# A nanobody against a STAS-like domain

The target is a STAS-like domain-containing protein from Actinomycetes.

Target sequence: MSKSTRGRLVLRRHIKVVEYAGTFAENKDAAAVIRDTWLLPALKRSADEVEMDFENVEYATQSFIHAMLAKVIRTNGEWLDLITFSNCSDAVQGIIEIVVDYAQETD

Starting nanobody, numbered sequentially along the chain: EVQLVESGGGQVETGGSLRLSCQASGSVGLVESYAWFRQRPGKEREFVATIGAKVNIVTYGSSVKGRFTISRDNAKSTVYLQMNSLKPEDTAVYYCYAEMPGSASWGQGTQVTVSS

Backbone model:
């Protein structure tokens, strides 16, 4: 993106998952906090880009990832294009892909 | 078969920015991930960044983390590399890469030259 003609770049929200869920992300309440505090507001109000940073998250359960992402995806599948997942281990990457595929199989 | 064509290379001063583009065509639905690699003079080709083709899962090489951003526009089948705070050591030919089940495709490369 060239420098913004409006005098600022598009805002990106940077969320460090480890700060909410620790190195083993399994707590569904923590996932809901991330979803309701940061993901949904950024996507609904501004269509802002969001970076979900998994640095220092060694593993995430499918239930944690589902709690965080499923409602977001089912509300608007195009919002996935606004979310970036960084610093994912192979395990975390695999679980994100599984949850995304499942959530996109809506009835 | 996936074809990749890079563009956006050129000459820029230290501290400057460039945005590389990679247009993918052909069987793009089979692509699992895209990446940028680079080859600096006298060095082996090295990993720069990768992005998932369906979900924006990204990883960066340590020398570019915080300065470069990989992204994609699914509708245009295009992958980008935004390069900020460029240094002379970023001078290289930059290659787009696509990985499919059982195969891979490389672009022909675009030259980036960062002058002091």
């Amino acid at each position: 993106m060239s420098k913004s003609t409006r005098g600022r770049l598009v805002l990106r929200r940077h969320i460090k998952v480890v700060e909410y869920a620790g190195t083993f992300a399994e707590n569904k309440d923590a996932a809901a906090v991330i979803r309701d505090t940061w993901l949904l507001p950024a996507l609904k109000r501004s269509a802002d880009e969001v970076e979900m940073d998994f640095e220092n998250v060694e593993y995430a359960t499918q239930s944690f990832i589902h709690a965080m992402l499923a409602k977001v995806i089912r509300t608007n599948g195009e919002w996935l294009d606004l979310i970036t997942f960084s610093n994912c281990s192979d395990a975390v990457q695999g679980i994100i892909e599984i949850v995304v595929d499942y959530a996109q199989e809506t009835d | 078969e996936v074809q990749l064509v890079e563009s956006g290379g050129g000459q820029v001063e230290t501290g400057g920015s460039l945005r590389l583009s990679c247009q993918a065509s052909g069987s793009v639905g089979l692509v699992e991930s895209y990446a940028w690699f680079r080859q600096r003079p006298g060095k082996e080709r090295e990993f720069v960044a990768t992005i998932g083709a369906k979900v924006n899962i990204v990883t960066y090489g340590s020398s570019v983390k915080g300065r470069f951003t990989i992204s994609r526009d699914n509708a245009k089948s295009t992958v980008y590399l935004q390069m900020n705070s460029l240094k002379p050591e970023d001078t290289a030919v930059y290659y787009c890469y696509a990985e499919m089940p059982g195969s891979a495709s490389w672009g022909q490369g675009t030259q980036v030259t960062v002058s002091s």

Every structure and every effect on binding described here comes from computation, and none has been measured in an experiment.

## The binder's CDR2 and its surroundings

What happens when the binder's CDR2 changes lysine 54 to glutamine, valine 55 to isoleucine and isoleucine 57 to valine?

Result: The candidate ranks far worse in the prediction, so the starting design remains the parent sequence. In the parent, Lys54 forms a salt bridge with target Asp101 and a hydrogen bond to Gln104. Val55 rests on target Phe85 and Val100, while Ile57 fills a patch of target Phe85, Cys88, Gln93, Ile96 and Glu97. The candidate has no reliable pose, and lost charge or altered packing could be responsible.

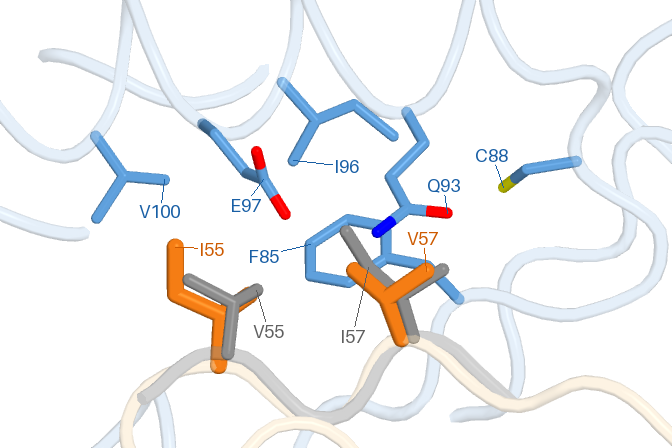
Isoleucine 57 to valine and valine 55 to isoleucine near target Phe85, Ile96 and Val100, with old side chains gray, new ones orange and target residues blue. Each close-up shows one of several predicted models, with close polar atoms joined by dashes; the text counts only contacts that most of the models share.

What follows from leucine 30 to arginine in CDR1, asparagine 56 to lysine in CDR2 and serine 103 to glycine in CDR3?

Result: The predicted effect is positive, and all three substitutions enter the parent sequence. Of these positions, only 56 steadily touches the target. Asn56 hydrogen-bonds to the backbone of target Asp81 and Ile83 and lies against Thr84. Lys56 keeps the Asp81 bond, leans on that residue and preserves a backbone pairing with target Phe85. A positive charge plausibly suits this acidic neighborhood, though the credit cannot be divided.

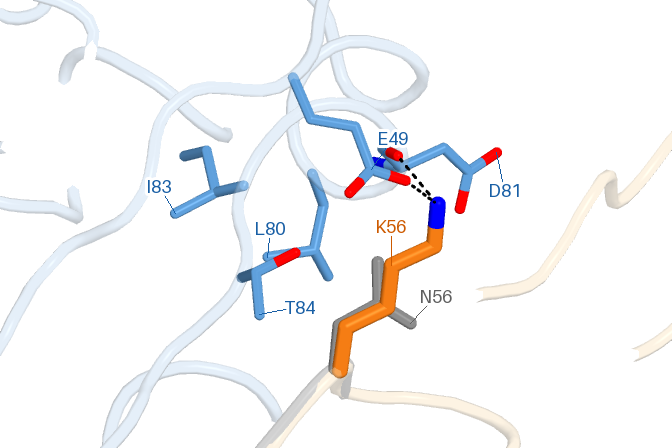
Asparagine 56 to lysine, with target Glu49, Asp81, Ile83 and Thr84.

How does the binder fare with isoleucine 57 to tyrosine and valine 58 to isoleucine?

Result: It comes out far behind in the prediction, with no dependable binding geometry. The parent's Val58 lies against target Thr84 and Ser86 and pairs its backbone with Phe85, as neighboring strands do. Extra bulk there, or a hydroxyl in the partly greasy patch around binder position 57, may disturb the fit.

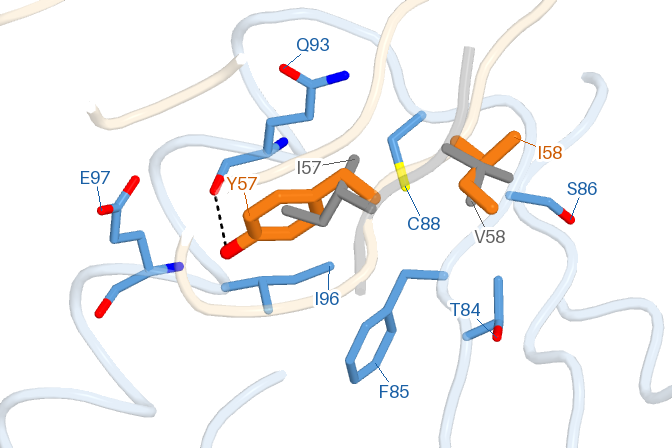
Isoleucine 57 to tyrosine and valine 58 to isoleucine along target Thr84, Phe85 and Ser86.

What does valine 55 to alanine do?

Result: This substitution is expected to hurt greatly, and the model cannot place the binder with confidence. Alanine lacks the two methyl branches with which Val55 covers target Phe85 and Val100. As the only change, it suggests that this small hydrophobic contact is an important anchor.

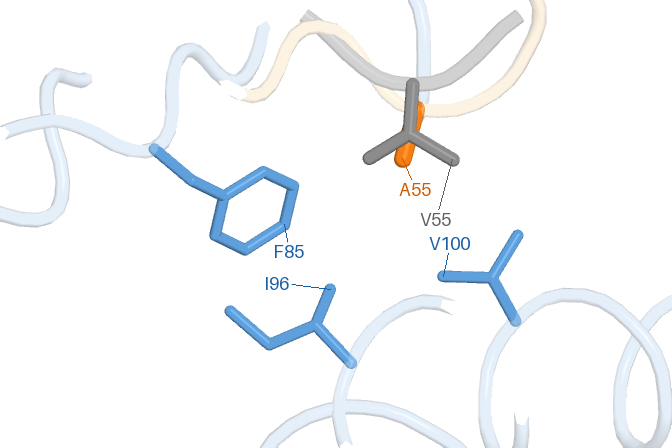
Valine 55 to alanine beside target Phe85, Ile96 and Val100.

What comes of lysine 54 to asparagine with valine 58 to isoleucine?

Result: The pair is computed to be strongly unfavorable, and docking is again uncertain. Short, neutral asparagine cannot reproduce the salt bridge to target Asp101. However, binder Ile58 has now appeared in two poorly ranked candidates, so either substitution could be the cause.

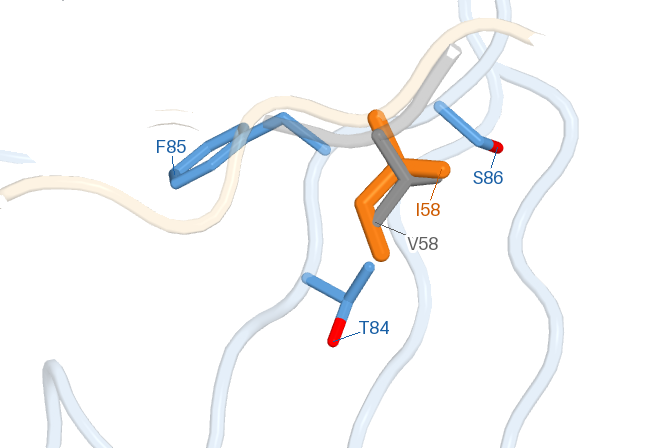
Valine 58 to isoleucine next to target Thr84, Phe85 and Ser86.

## Along the target's Phe85 strand

What is the effect of lysine 56 to alanine, isoleucine 57 to leucine and valine 58 to tyrosine?

Result: The candidate ranks far worse and yields no trustworthy pose. It removes the side chain that reaches target Asp81, reshapes the one on Phe85 and puts a large ring where valine meets Thr84. Any of these might unsettle the strand pairing.

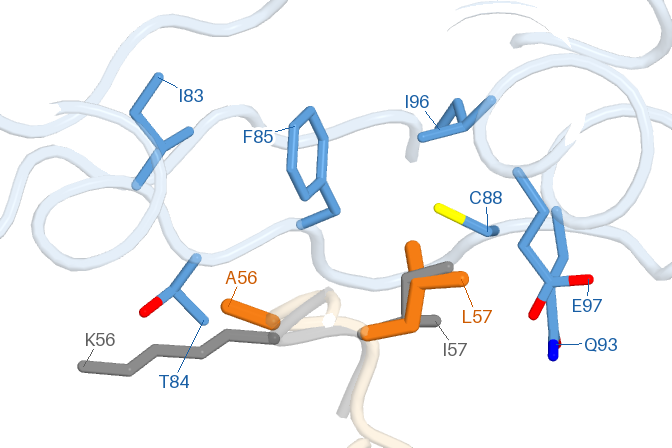
Isoleucine 57 to leucine and lysine 56 to alanine, overlaid on the parent's pose near target Ile83, Phe85 and Gln93.

What does isoleucine 57 to phenylalanine do?

Result: It is expected to help, and it joins the parent sequence. Phe57 keeps the contacts with target Phe85, Cys88, Gln93 and Glu97 and also reaches Ile96, which isoleucine touches in the starting design but not in the immediate parent. The flat, nonpolar ring may cover this patch a little more fully. Nearby, binder Val58 loses contact with target Ser86, and in this new parent Lys56 forms a salt bridge with target Glu49.

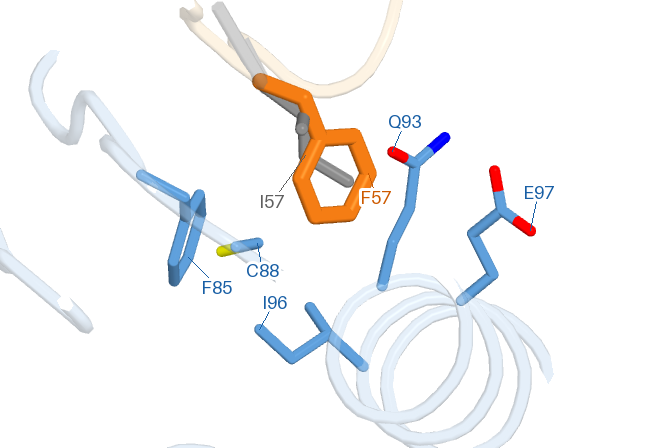
Isoleucine 57 to phenylalanine among target Phe85, Cys88, Gln93, Ile96 and Glu97.

How does lysine 56 to proline compare?

Result: The predicted effect is negative. Pro56 sits against target Thr84 and Phe85 and keeps the backbone pairing, but the Glu49 salt bridge and the Asp81 hydrogen bond disappear. The binder shifts, bringing its Val58 to target Ser86, its Thr69 to target Arg12 and its Arg72 into a salt bridge with target Asp81. These additions apparently do not repay the loss of lysine.

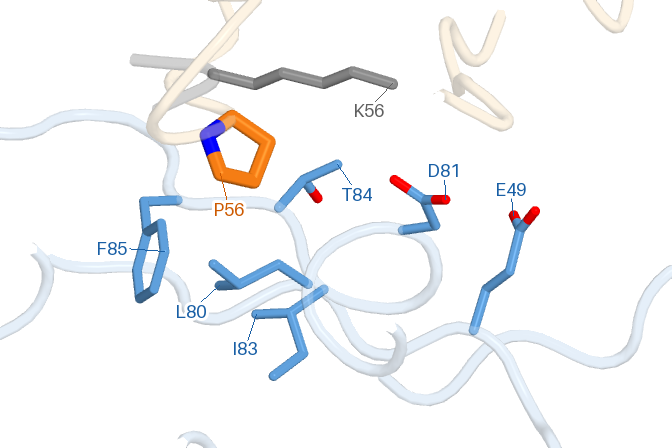
Lysine 56 to proline, with target Glu49, Asp81, Thr84 and Phe85.

What happens with lysine 56 to asparagine and phenylalanine 57 to isoleucine?

Result: Restoring these two starting residues is computed to be strongly unfavorable. Ile57 touches the same target residues as the ring does. Asn56 regains its hydrogen bond to the backbone of target Ile83 and its contact with Thr84, but cannot form the Glu49 salt bridge. That missing charge pair is a plausible cause, although two residues change together.

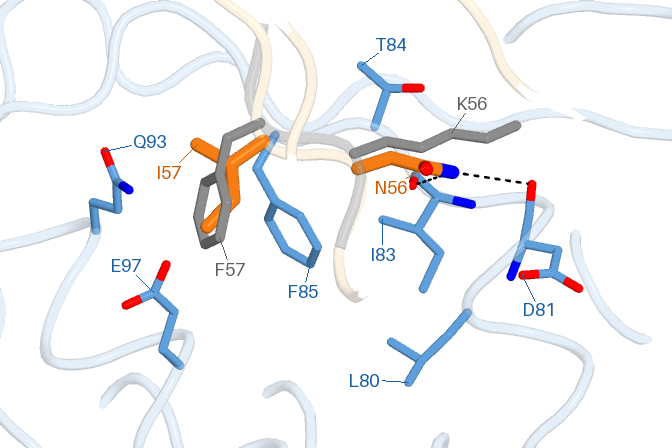
Phenylalanine 57 to isoleucine and lysine 56 to asparagine near target Asp81, Ile83, Phe85 and Gln93.

What follows from lysine 56 to valine, phenylalanine 57 to leucine and valine 58 to alanine?

Result: The candidate falls far behind in the prediction, without a well-defined complex. All three side chains shrink, and the charge facing target Glu49 is gone. The parent's backbone bonds to target Phe85 and Asn87 may need support from the side chains around them.

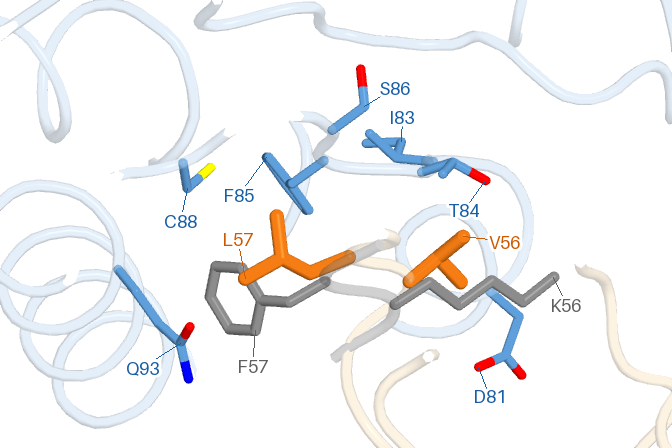
Phenylalanine 57 to leucine and lysine 56 to valine, overlaid on the parent's pose beside target Asp81, Thr84 and Phe85.

How does the binder fare with lysine 56 to asparagine, phenylalanine 57 to isoleucine and, in CDR3, alanine 104 to glutamate?

Result: The combination is expected to hurt. Asn56 and Ile57 make the same contacts as in the earlier double reversion, again without the bridge to target Glu49. The deficit is smaller this time, but binder position 104 has no lasting contact with the target as either residue, so the contacts do not explain the difference.

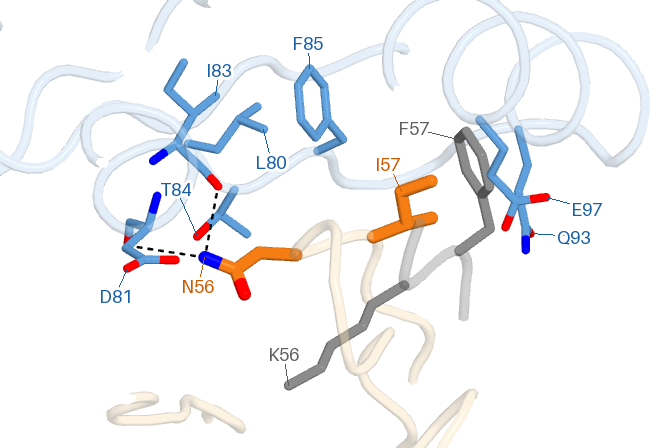
Phenylalanine 57 to isoleucine and lysine 56 to asparagine, with target Asp81, Thr84, Phe85 and Glu97.

What comes of lysine 56 to leucine, phenylalanine 57 to asparagine and valine 58 to glutamine?

Result: The predicted effect is strongly negative, and no convincing pose emerges. The substitutions invert the parent's pattern, placing a greasy group near target Glu49 and Asp81 and polar amides where nonpolar side chains lie on Phe85 and Thr84. The mismatch probably matters, though no single change is isolated.

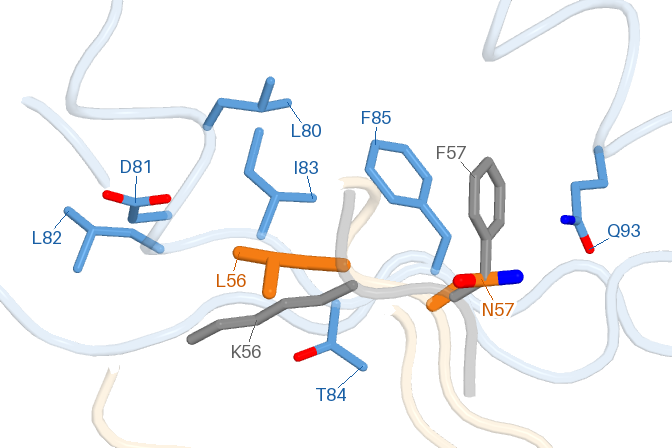
Phenylalanine 57 to asparagine and lysine 56 to leucine, overlaid on the parent's pose along target Asp81, Ile83 and Phe85.

What does lysine 56 to isoleucine do?

Result: It ranks far worse in the prediction. Ile56 lies against target Asp81 and Thr84 and still pairs with the Phe85 backbone, but loses the Glu49 salt bridge and the Asp81 hydrogen bond. Together with the proline result, this suggests that nonpolar packing cannot replace lysine's charged tip.

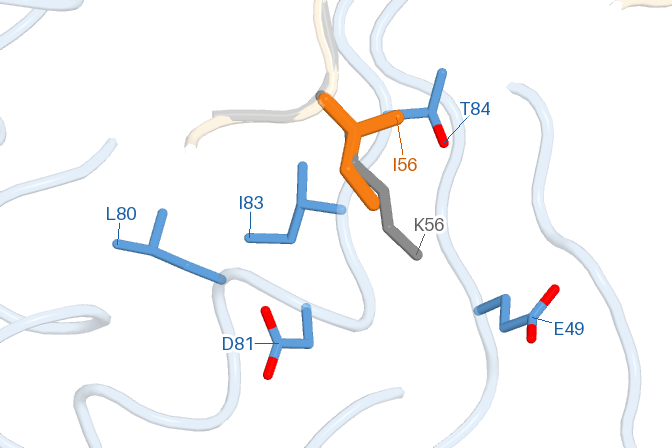
Lysine 56 to isoleucine near target Glu49, Asp81 and Thr84.

How does phenylalanine 57 to tryptophan compare?

Result: The substitution is computed to be highly unfavorable. Trp57 touches only target Gln93 and Glu97, giving up Phe85, Cys88 and Ile96. The double ring seems too large to settle into the hydrophobic part of the patch. New contacts from binder Lys56 to target Ile83 and binder Val58 to target Ser86 do not compensate.

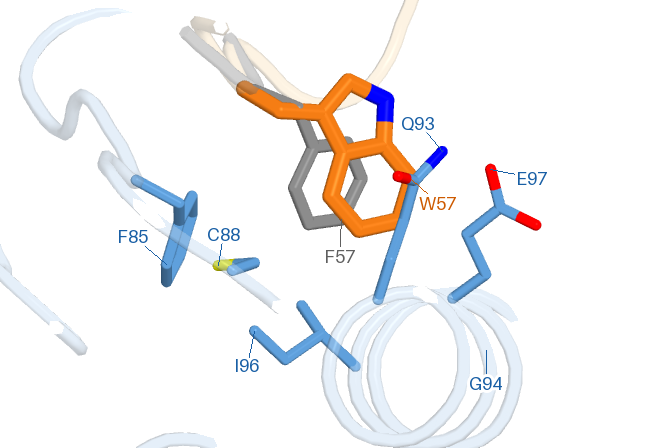
Phenylalanine 57 to tryptophan, with target Phe85, Cys88, Gln93, Ile96 and Glu97.

## The binder's CDR1

What is the effect of valine 31 to isoleucine and glutamate 32 to arginine?

Result: The candidate comes out ahead in the prediction and becomes the parent sequence. Neither position holds a steady contact with the target before or after, so the contacts offer no explanation. An indirect effect through loop shape or overall charge is possible, and neither substitution can be credited alone.

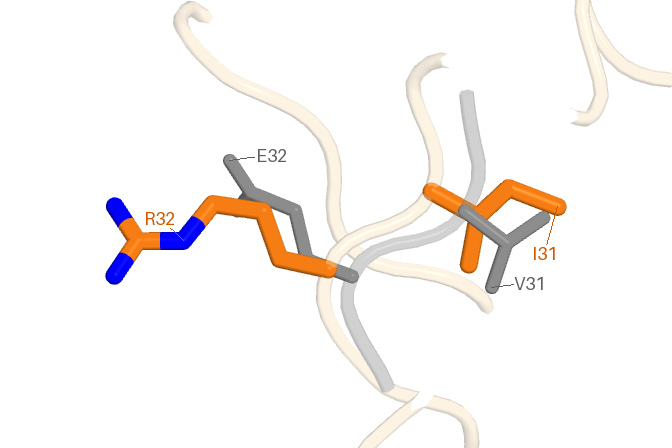
Valine 31 to isoleucine and glutamate 32 to arginine, with no target residue close enough to draw.

## CDR2 between the target's strand and helix

What happens with lysine 56 to tryptophan, phenylalanine 57 to tyrosine and valine 58 to threonine?

Result: These are expected to hurt badly, and the binder's placement becomes unreliable. Tryptophan offers no charge to target Glu49, while the other two add hydroxyls to side chains that lie on target Phe85 and Thr84. Both candidates containing Tyr57 fare poorly, but each carries other changes.

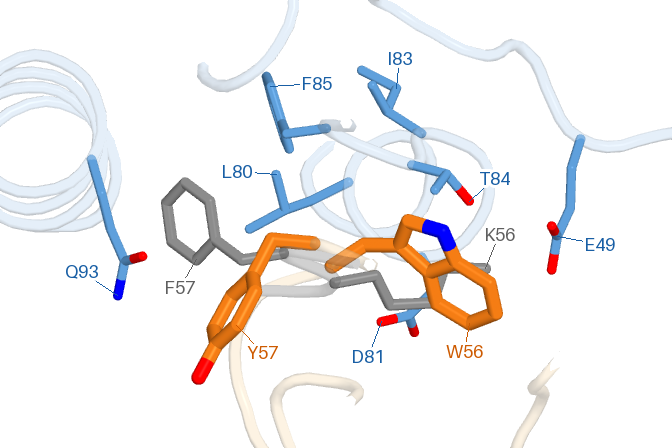
Phenylalanine 57 to tyrosine and lysine 56 to tryptophan, overlaid on the parent's pose near target Glu49, Asp81 and Phe85.

What follows from lysine 56 to histidine and phenylalanine 57 to threonine?

Result: The candidate ranks far worse, with no secure pose. Histidine is shorter than lysine and mostly neutral, making it a doubtful partner for target Glu49. Threonine offers little nonpolar surface to target Phe85 and Ile96. Either loss could account for the prediction.

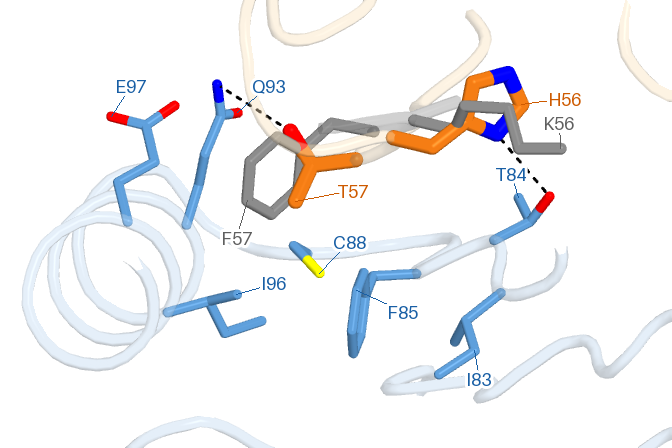
Lysine 56 to histidine and phenylalanine 57 to threonine among target Ile83, Phe85, Ile96 and Glu97.

What does phenylalanine 57 to isoleucine do?

Result: The predicted effect is roughly neutral, and the parent sequence keeps Phe57. Ile57 reaches the same target residues. Binder Val58 loses its backbone bond to target Asn87 but gains contact with Ser86, while binder Lys56 touches target Ile83 and binder Arg72 forms a salt bridge with target Asp81. Phenylalanine's advantage thus seems to depend on context, which points toward the loss of Lys56 as the main cost in the earlier double reversions.

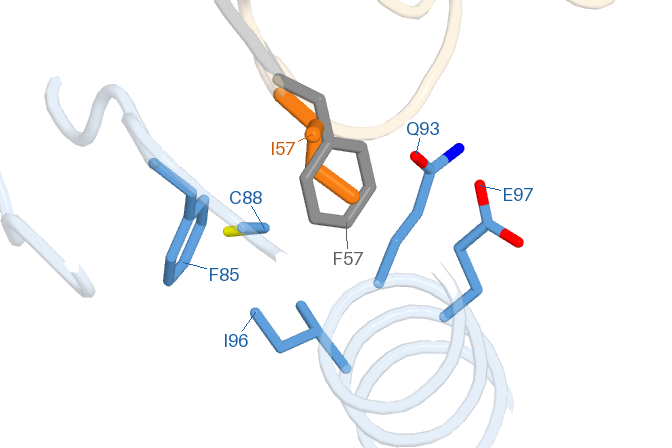
Phenylalanine 57 to isoleucine beside target Phe85, Cys88, Gln93, Ile96 and Glu97.

How does the binder fare with lysine 54 to arginine, lysine 56 to threonine and valine 58 to aspartate?

Result: It comes out far behind in the prediction. Arg54 keeps the salt bridge to target Asp101 but loses the Gln104 hydrogen bond. Thr56 rests on target Thr84 and no longer engages Glu49 or Asp81, while Asp58 trades contact with target Thr84 for Ser86. The backbone bonds to target Phe85 and Asn87 survive, suggesting that strand pairing alone is not enough.

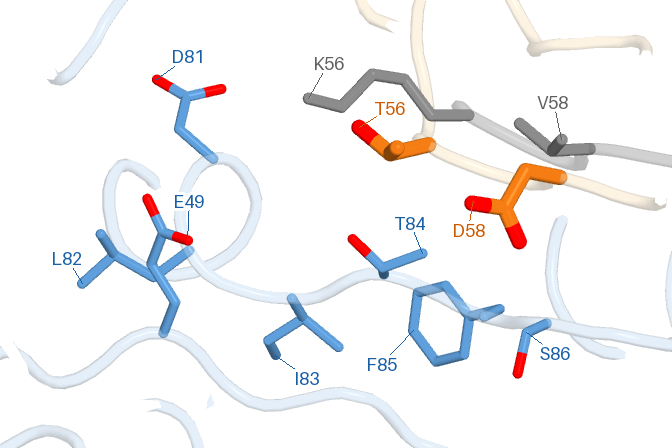
Lysine 56 to threonine and valine 58 to aspartate, with target Glu49, Asp81, Thr84 and Ser86.

## The whole interface

The best design overall is: EVQLVESGGGQVETGGSLRLSCQASGSVGRIRSYAWFRQRPGKEREFVATIGAKVKFVTYGSSVKGRFTISRDNAKSTVYLQMNSLKPEDTAVYYCYAEMPGGASWGQGTQVTVSS

It carries Arg30, Ile31, Arg32, Lys56, Phe57 and Gly103. It ranks far better than the start in the prediction, and its modelled interface is moderately confident.

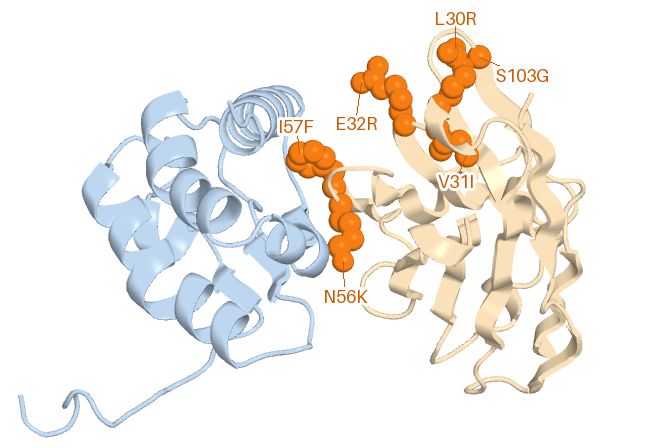
The whole final complex, with the target pale blue, the binder pale orange and side chains that differ from the start as orange spheres.

The predictions favor a binder whose CDR2 residues 54 to 58 carry the interface, pairing backbone to backbone with target Phe85 and Asn87. Position 56 is best served by lysine, which reaches target Glu49 and Asp81, and proline or isoleucine there is expected to hurt. Position 55 favors valine over alanine against target Phe85 and Val100. Position 57 favors phenylalanine or isoleucine on the patch around target Phe85, Cys88 and Ile96, where tryptophan should be avoided.

Lysine at 54, facing target Asp101 and Gln104, and valine at 58, against target Thr84, are the safest choices, although neither is ever changed alone. Every candidate that alters two or more CDR2 residues ranks worse. Overall, the predictions favor keeping a compact hydrophobic contact on the target's Phe85, with lysines reaching the acidic residues on either side.